Researcher: The target is an ACT domain-containing protein, and this site sets a run of acidic residues near exposed hydrophobic side chains. How can an antibody Fv cover both, when burying a carboxylate means replacing the water around it?

The target sequence: MQEFNVSLADKPGELAEVASAVGENGINILGCVGMGRSSASVTMVTDDEEATAKVLKDMGRDFEANELLLTTLSNEPGALAKMATKLSDAGINIISFYIMKMEMDAADVALTTDNPEKTKEILGI

The starting Fv: VH: EVQLQQSGPELVKPGASVKISCKASGYDFIQFKFNWVKQSHGKNLEWIGLIIPFIGYTRYNQKFKGKATLTVDKSSRTAYMELLSLTSEDSAVYYCARGEISRSRADVWGAGTTVTVSS VL: DIQMTQTTSSLSASLGDRVTISCRASQDINEFLHWYQQKPDGTVNLLIFYADKLQSGVPSRFSGSGSGTDYSLTISNLEQEDIATYFCQQVHSNSYTFGGGTKLEIK

The predicted pose of the binder on its target:
Amino acid sequence: MQEFNVSLADKPGELAEVASAVGENGINILGCVGMGRSSASVTMVTDDEEATAKVLKDMGRDFEANELLLTTLSNEPGALAKMATKLSDAGINIISFYIMKMEMDAADVALTTDNPEKTKEILGI
Amino acid sequence: EVQLQQSGPELVKPGASVKISCKASGYDFIQFKFNWVKQSHGKNLEWIGLIIPFIGYTRYNQKFKGKATLTVDKSSRTAYMELLSLTSEDSAVYYCARGEISRSRADVWGAGTTVTVSS
Amino acid sequence: DIQMTQTTSSLSASLGDRVTISCRASQDINEFLHWYQQKPDGTVNLLIFYADKLQSGVPSRFSGSGSGTDYSLTISNLEQEDIATYFCQQVHSNSYTFGGGTKLEIK
Repeated sequence: MQEFNVSLADKPGELAEVASAVGENGINILGCVGMGRSSASVTMVTDDEEATAKVLKDMGRDFEANELLLTTLSNEPGALAKMATKLSDAGINIISFYIMKMEMDAADVALTTDNPEKTKEILGI
Repeated sequence: EVQLQQSGPELVKPGASVKISCKASGYDFIQFKFNWVKQSHGKNLEWIGLIIPFIGYTRYNQKFKGKATLTVDKSSRTAYMELLSLTSEDSAVYYCARGEISRSRADVWGAGTTVTVSS
Repeated sequence: DIQMTQTTSSLSASLGDRVTISCRASQDINEFLHWYQQKPDGTVNLLIFYADKLQSGVPSRFSGSGSGTDYSLTISNLEQEDIATYFCQQVHSNSYTFGGGTKLEIK
């Protein structure tokens, strides 16, 4: 599964243009963060990564795709801190993190790191 | 080994409902979604909809809204489809098929469940 | 809905032949099209995804091509196990649709 980071021009309508092109091609955005602080970008997770890449290329958009890891945390206090500490002790940086769904006893989460293969090993996924 | 084990044949009366199952095994369940497909008369394939267990998302073909309901039991790794208000036009073979959440293709299919609506 | 048309409903060919199965979309689908094989016993296999990409484990005698509204599946060097019905599927819209299928028989 991939996370897309798409560069935007610093002007109105940029996110709407990207989101419209993705939607017009039958692609649903499952998670999205727009950032316009130091540089404009949108980070998105979709239900069709190969179609997303083709749409972005056809638009002439610059983007990066990074491996997104899926896992489940217990819904106990400190569960995120415990996972974050485990990765930090192994020298792994968490680049992005999403709560995809909250349930009574668990949270379904997605993350990107600077070492996806080692992250999988440490998390047992 | 990756398997989708579908429930057995159903013989039902018009106006009734039926719920068929698709049990997944041999893979990381949270990485995948389920598609459901109807095959009429051994020929025509129709996409019914999909369910993404990890996020609880469903999407339906408009034709099947109100006819089909897709659910999942994560603990048993089983997907379900319920068909409501059955008519003879609902007699078909119904397939479940998995695909990765972020991909549109279905790479493993179940063997199908035959539903026969007797008039 | 996007309609997918396979005008040839059945096709007969000899072992070793090259066959081409056509699929036409009612509108441009931007190569967002998959090919599936259904064996006589009902087993369904993915062959080609996004018009021209071969699924892992599928023999290289299968290939796909096309763009816009017109797509095709080609089987070179036809073998006995290729007896099946072949379906195209568009995935360009939120509501996926299949072609009517092309049944391949071997003389």

Modeller: The structures here are computed, so every effect on binding is a prediction rather than a measurement. Numbering runs sequentially along each chain.

Researcher: The first candidate combines heavy-chain Phe54Thr with light-chain Phe32Leu and Tyr50Arg. What happens?

Modeller: Predicted affinity falls sharply. Heavy-chain Phe54 normally nestles against target Leu70, Met100, Asp108 and Val109, while the light-chain rings cover target helix residues. Losing three aromatic surfaces plausibly explains it, but the candidate cannot be placed reliably.

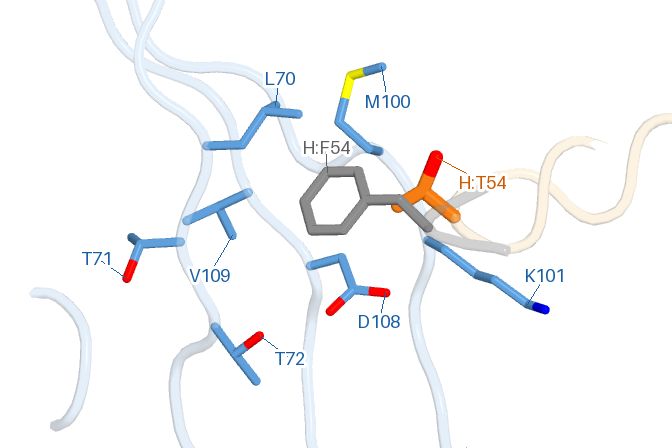
Heavy-chain Phe54Thr near target Leu70 and Met100, with the old side chain gray, the new orange and target residues blue. Each close-up shows one of several predicted models, with close polar atoms joined by dashes; the text follows the consensus of the predictions, so the two can differ.

Researcher: What about light-chain Glu31Asn and Asn94Thr?

Modeller: The pair is predicted to be deleterious. In CDR-L3, threonine touches target Gly26 but loses asparagine's hydrogen bond to target Asn28. Position 31 gives up a marginal contact with target Lys54. Either loss could contribute.

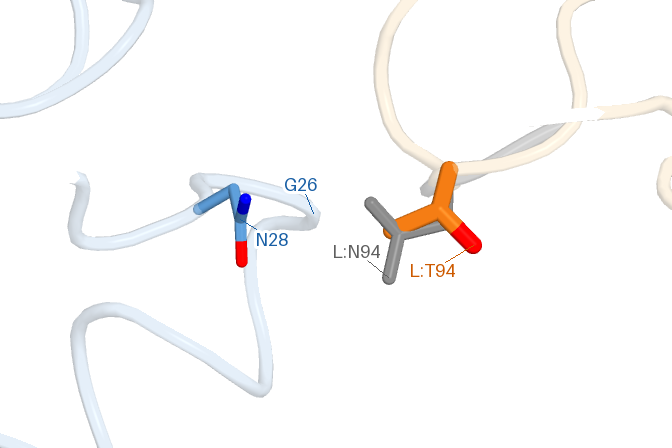
Light-chain Asn94Thr beside target Gly26 and Asn28.

Researcher: And heavy-chain Ile30Leu and Arg105Pro with light-chain Tyr50His?

Modeller: This candidate is much less likely to bind, by the model, and has no trustworthy placement. In the baseline, Arg105 pairs with target Glu50, and Tyr50 hydrogen-bonds to target Asp48. Proline removes a charge and may distort CDR-H3, while histidine may not reach as far.

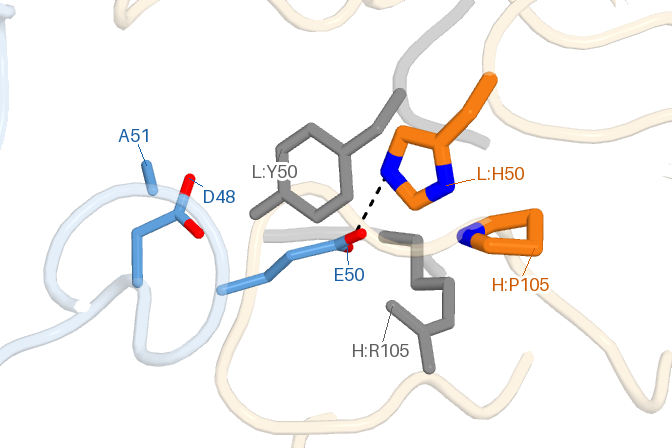
Light-chain Tyr50His and heavy-chain Arg105Pro near target Asp48 and Glu50.

Researcher: How do heavy-chain Phe54Leu and Gly56Phe fare with light-chain Asn94Met?

Modeller: Predicted affinity falls. Phe56 gains packing against target Lys101, but Leu54 misses target Val109, and heavy-chain Ile30 leaves target Leu70. Met94 trades the hydrogen bond to target Asn28 for packing. The added contacts apparently fail to repay these losses.

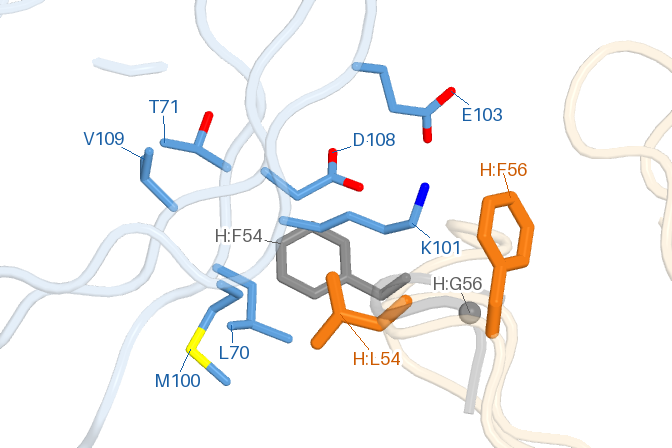
Heavy-chain Phe54Leu and Gly56Phe near target Leu70, Lys101 and Val109.

Researcher: Consider heavy-chain Ile55Leu and Arg103Trp with light-chain Phe32Leu.

Modeller: Together they are predicted to be neutral. Leu55 still meets target Leu30 and Met100. Trp103 loses a salt bridge to target Glu49 and a backbone bond to target Asp47, and Leu32 retains only target Ala51. New contacts, including light-chain Glu31 pairing with target Lys54, may compensate. The baseline stays.

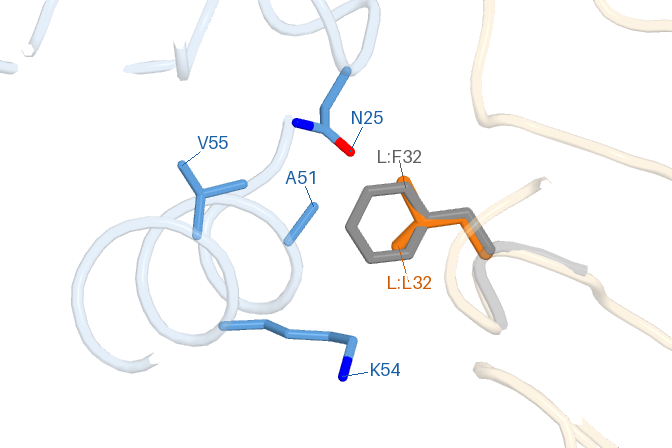
Light-chain Phe32Leu near target Asn25, Ala51 and Lys54.

Researcher: What of heavy-chain Ile55Phe and Arg103Lys with light-chain His92Lys?

Modeller: Predicted affinity hardly moves, so the baseline stands. Phe55 additionally reaches target Met1. Both lysines keep their backbone hydrogen bonds, but the salt bridge to target Glu49 and the hydrogen bond to target Asn25 disappear. Extra packing may offset that.

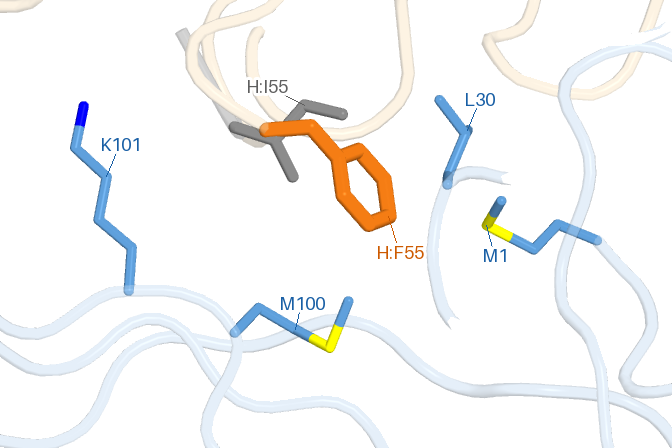
Heavy-chain Ile55Phe near target Met1, Leu30 and Met100.

Researcher: And heavy-chain Gln31Lys and Ile55Val with light-chain His92Arg?

Modeller: These are predicted to be beneficial, and all enter the baseline. Arg92 preserves hydrogen bonds to target Asn25 and Gly26, whereas Lys31 and Val55 pack less than their predecessors. Elsewhere, heavy-chain Lys33 gains a bond to the backbone of target Asp47, and light-chain Asn94 loses its bond. Added positive charge may suit this acidic site, but the contacts offer no clear explanation.

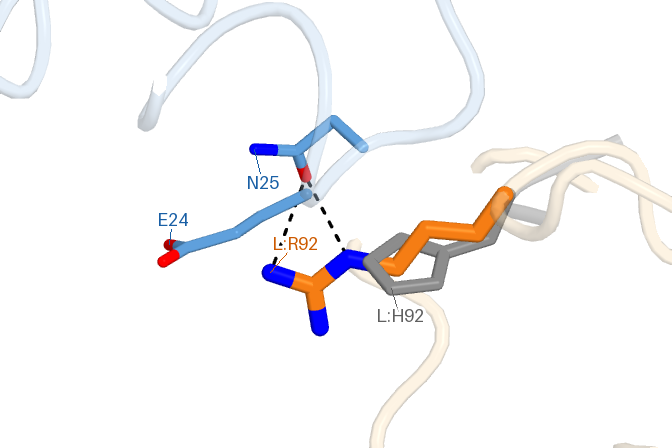
Light-chain His92Arg beside target Glu24 and Asn25.

Researcher: What do heavy-chain Pro53Leu and Tyr57Leu do in CDR-H2?

Modeller: Predicted affinity rises, and both are carried forward. Leu53 makes a backbone hydrogen bond with target Lys101, which proline only grazes. Replacing proline frees a backbone NH and relaxes the loop, perhaps outweighing the loss of Tyr57's hydrogen bond and packing with target Asn28.

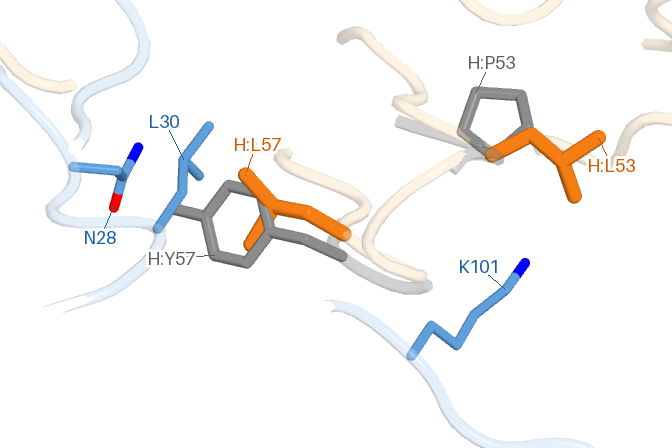
Heavy-chain Pro53Leu and Tyr57Leu near target Asn28, Leu30 and Lys101.

Researcher: Take heavy-chain Ile30Tyr and Arg59His with light-chain Arg92Tyr.

Modeller: That set is predicted to be severely damaging. His59 loses the salt bridge to target Asp47, Tyr92 the hydrogen bond to target Asn25, and Tyr30 the packing against target Leu70. Removing two arginines probably weakens the charge match too.

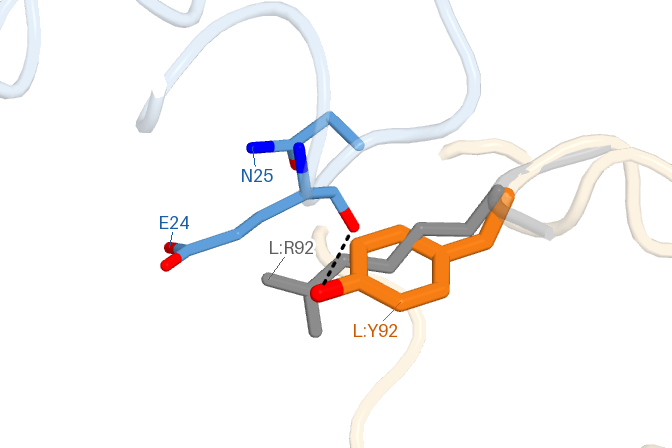
Light-chain Arg92Tyr beside target Glu24 and Asn25.

Researcher: What about heavy-chain Ile30His, Leu53Asn and Arg105Pro?

Modeller: Predicted affinity drops steeply, with no dependable structure to inspect. Two hydrophobic side chains turn polar, and proline again removes the charged partner of target Glu50. That recurrence casts suspicion on Arg105Pro without isolating it.

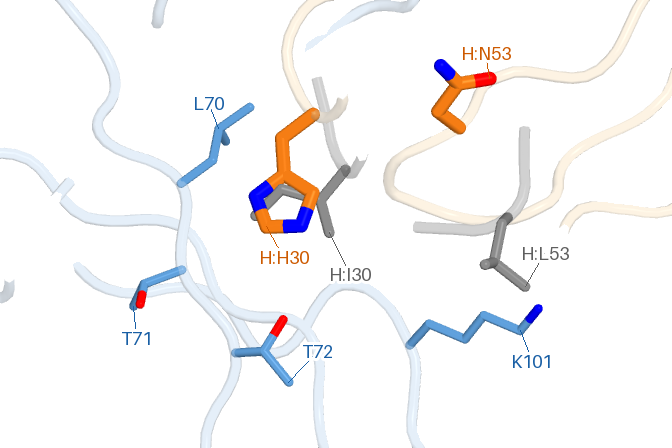
Heavy-chain Ile30His and Leu53Asn near target Leu70 and Lys101.

Researcher: And heavy-chain Ile30Thr and Ser104Arg with light-chain Tyr96Ser?

Modeller: The combination is predicted to be advantageous and becomes the baseline. Ser104 only hydrogen-bonds to target Asp48. Arginine forms a salt bridge there, lies against target Asp47, and bonds to the backbones of target Asn25 and Gly26. Its length and several donors seem well suited to joining these loops. Neither Thr30 nor Ser96 holds a steady contact, but heavy-chain Lys31 now engages target Leu70, so indirect effects may count.

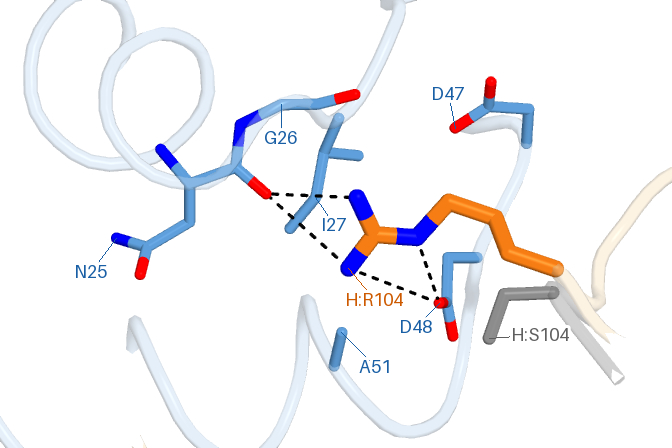
Heavy-chain Ser104Arg near target Asn25, Gly26, Asp47 and Asp48.

Researcher: How does heavy-chain Lys31Phe fare with light-chain Asn30Glu and Arg92Leu?

Modeller: By the model, binding becomes far less likely, and the geometry is uncertain. Phenylalanine and leucine cannot supply the side-chain hydrogen bonds that Lys31 and Arg92 give target Leu70 and Asn25. Glu30 replaces a hydrogen-bond partner of target Lys54, and all three substitutions make the binder more negative, plausibly a liability here.

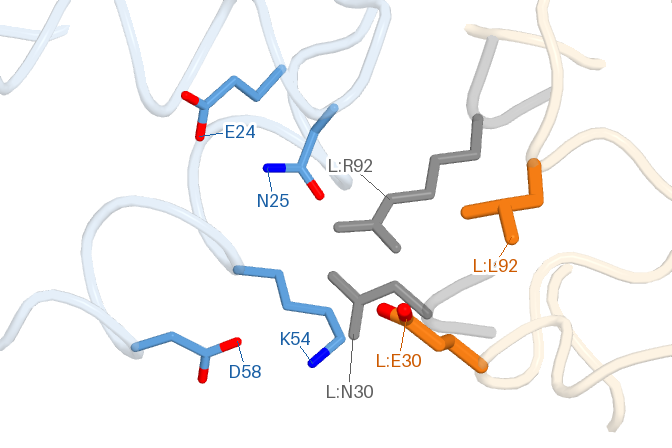
Light-chain Arg92Leu and Asn30Glu near target Glu24, Asn25, Lys54 and Asp58.

Researcher: Consider heavy-chain Lys31Gln and Arg105Asn with light-chain Asn30Glu.

Modeller: They are predicted to be very harmful, and no reliable complex emerges. Asparagine cannot reproduce Arg105's salt bridge to target Glu50, and Lys31's hold on target Leu70 is at risk. With no proline introduced, the shift in charge is a reasonable suspect.

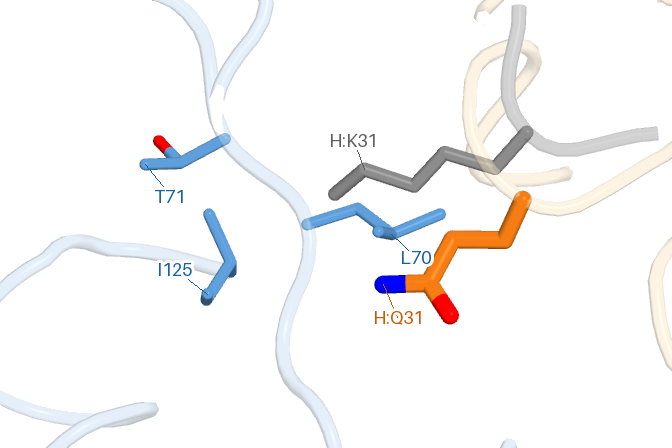
Heavy-chain Lys31Gln near target Leu70, Thr71 and Ile125.

Researcher: What if heavy-chain Leu53Pro and Arg104Ser restore two starting residues?

Modeller: Predicted affinity falls a long way. Serine keeps just a hydrogen bond to target Asp48, proline loses the backbone bond to target Lys101, and heavy-chain Lys31 releases target Leu70. This supports Leu53 and Arg104 jointly, without separating their contributions.

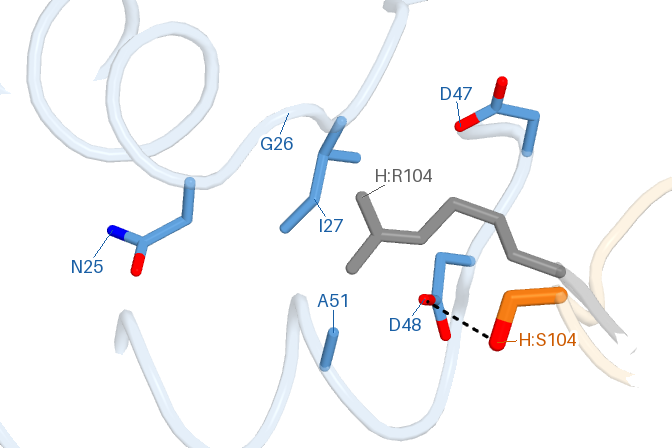
Heavy-chain Arg104Ser near target Asn25, Gly26 and Asp48.

Researcher: And heavy-chain Ile101Leu and Arg104His with light-chain Tyr50Asn?

Modeller: This is predicted to be strongly deleterious. The binder shifts, and Leu101 leaves target Met1, gaining backbone bonds with target Glu49 and Glu50. His104 has no lasting contact, and Asn50 merely brushes target Glu50. Target Asp48 thus loses two partners, which may outweigh the new bonds.

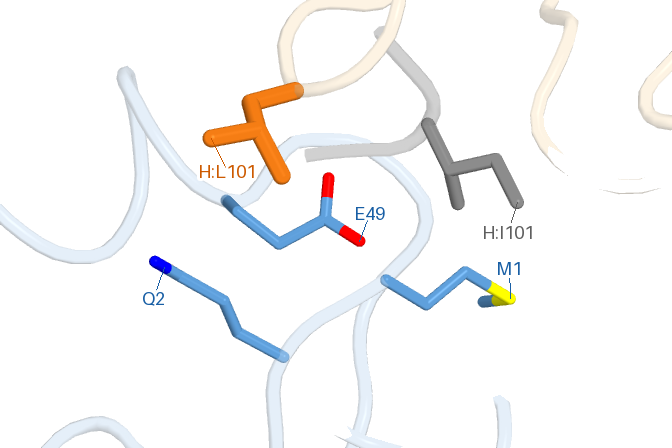
Heavy-chain Ile101Leu near target Met1, Gln2 and Glu49, with the old binder overlaid on the new pose.

Researcher: What about heavy-chain Leu53Ala with light-chain Phe49Leu and Tyr50Ser?

Modeller: A large fall in affinity is predicted. None of the new residues engages the target steadily. Framework Phe49 is peripheral anyway, and heavy-chain Val55 takes over the backbone bond to target Lys101. Likelier costs are Tyr50's lost contacts with target Asp48 and Glu50, and heavy-chain Lys31's with target Leu70.

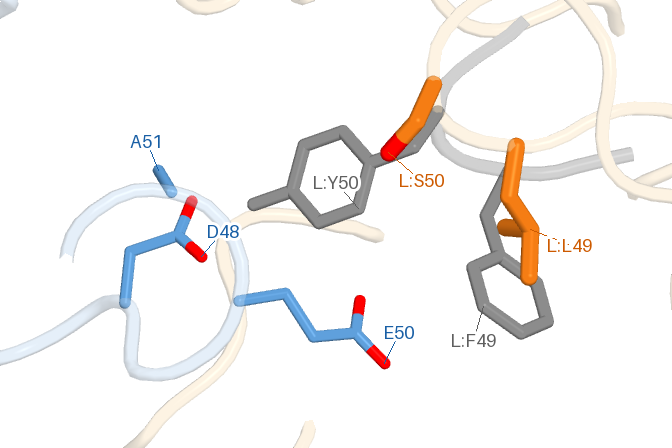
Light-chain Tyr50Ser and Phe49Leu near target Asp48, Glu50 and Ala51.

Researcher: Which design comes out best overall?

Modeller: The current baseline, with a confidently modelled interface and predicted binding far better than the start. It carries heavy-chain Ile30Thr, Gln31Lys, Pro53Leu, Ile55Val, Tyr57Leu and Ser104Arg, plus light-chain His92Arg and Tyr96Ser.

Its sequence: VH: EVQLQQSGPELVKPGASVKISCKASGYDFTKFKFNWVKQSHGKNLEWIGLIILFVGLTRYNQKFKGKATLTVDKSSRTAYMELLSLTSEDSAVYYCARGEISRRRADVWGAGTTVTVSS VL: DIQMTQTTSSLSASLGDRVTISCRASQDINEFLHWYQQKPDGTVNLLIFYADKLQSGVPSRFSGSGSGTDYSLTISNLEQEDIATYFCQQVRSNSSTFGGGTKLEIK

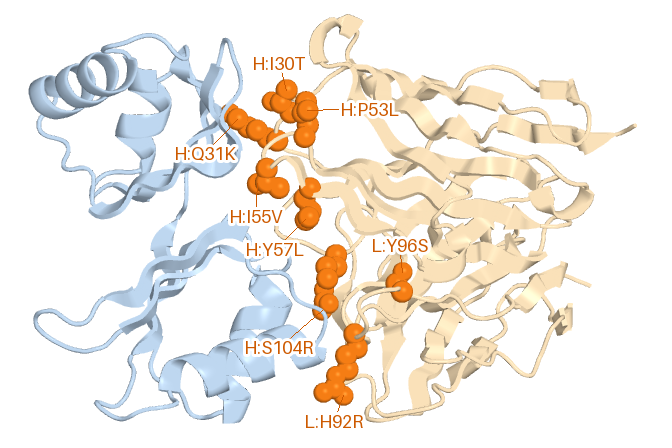
The final complex, with the target pale blue, the binder pale orange and substituted side chains as orange spheres.

Researcher: So what does this target want from a binder?

Modeller: The predictions favor arginines at heavy-chain 59, 103, 104 and 105, facing target Asp47 through Glu50, although position 103 tolerates change in some combinations. Around target Leu70, Met100 and Lys101, they favor heavy-chain Phe54's ring, Lys31's long donor side chain, Leu53's available backbone and a hydrophobic residue at 55. On the light chain, they favor Tyr50 against target Asp48 and Glu50, and Arg92 bonding to target Asn25.

They argue against stripping positive charge, shrinking heavy-chain Phe54, replacing light-chain Tyr50, or placing proline at heavy-chain 53 or 105. Because the substitutions come in groups, each single-position preference remains an inference.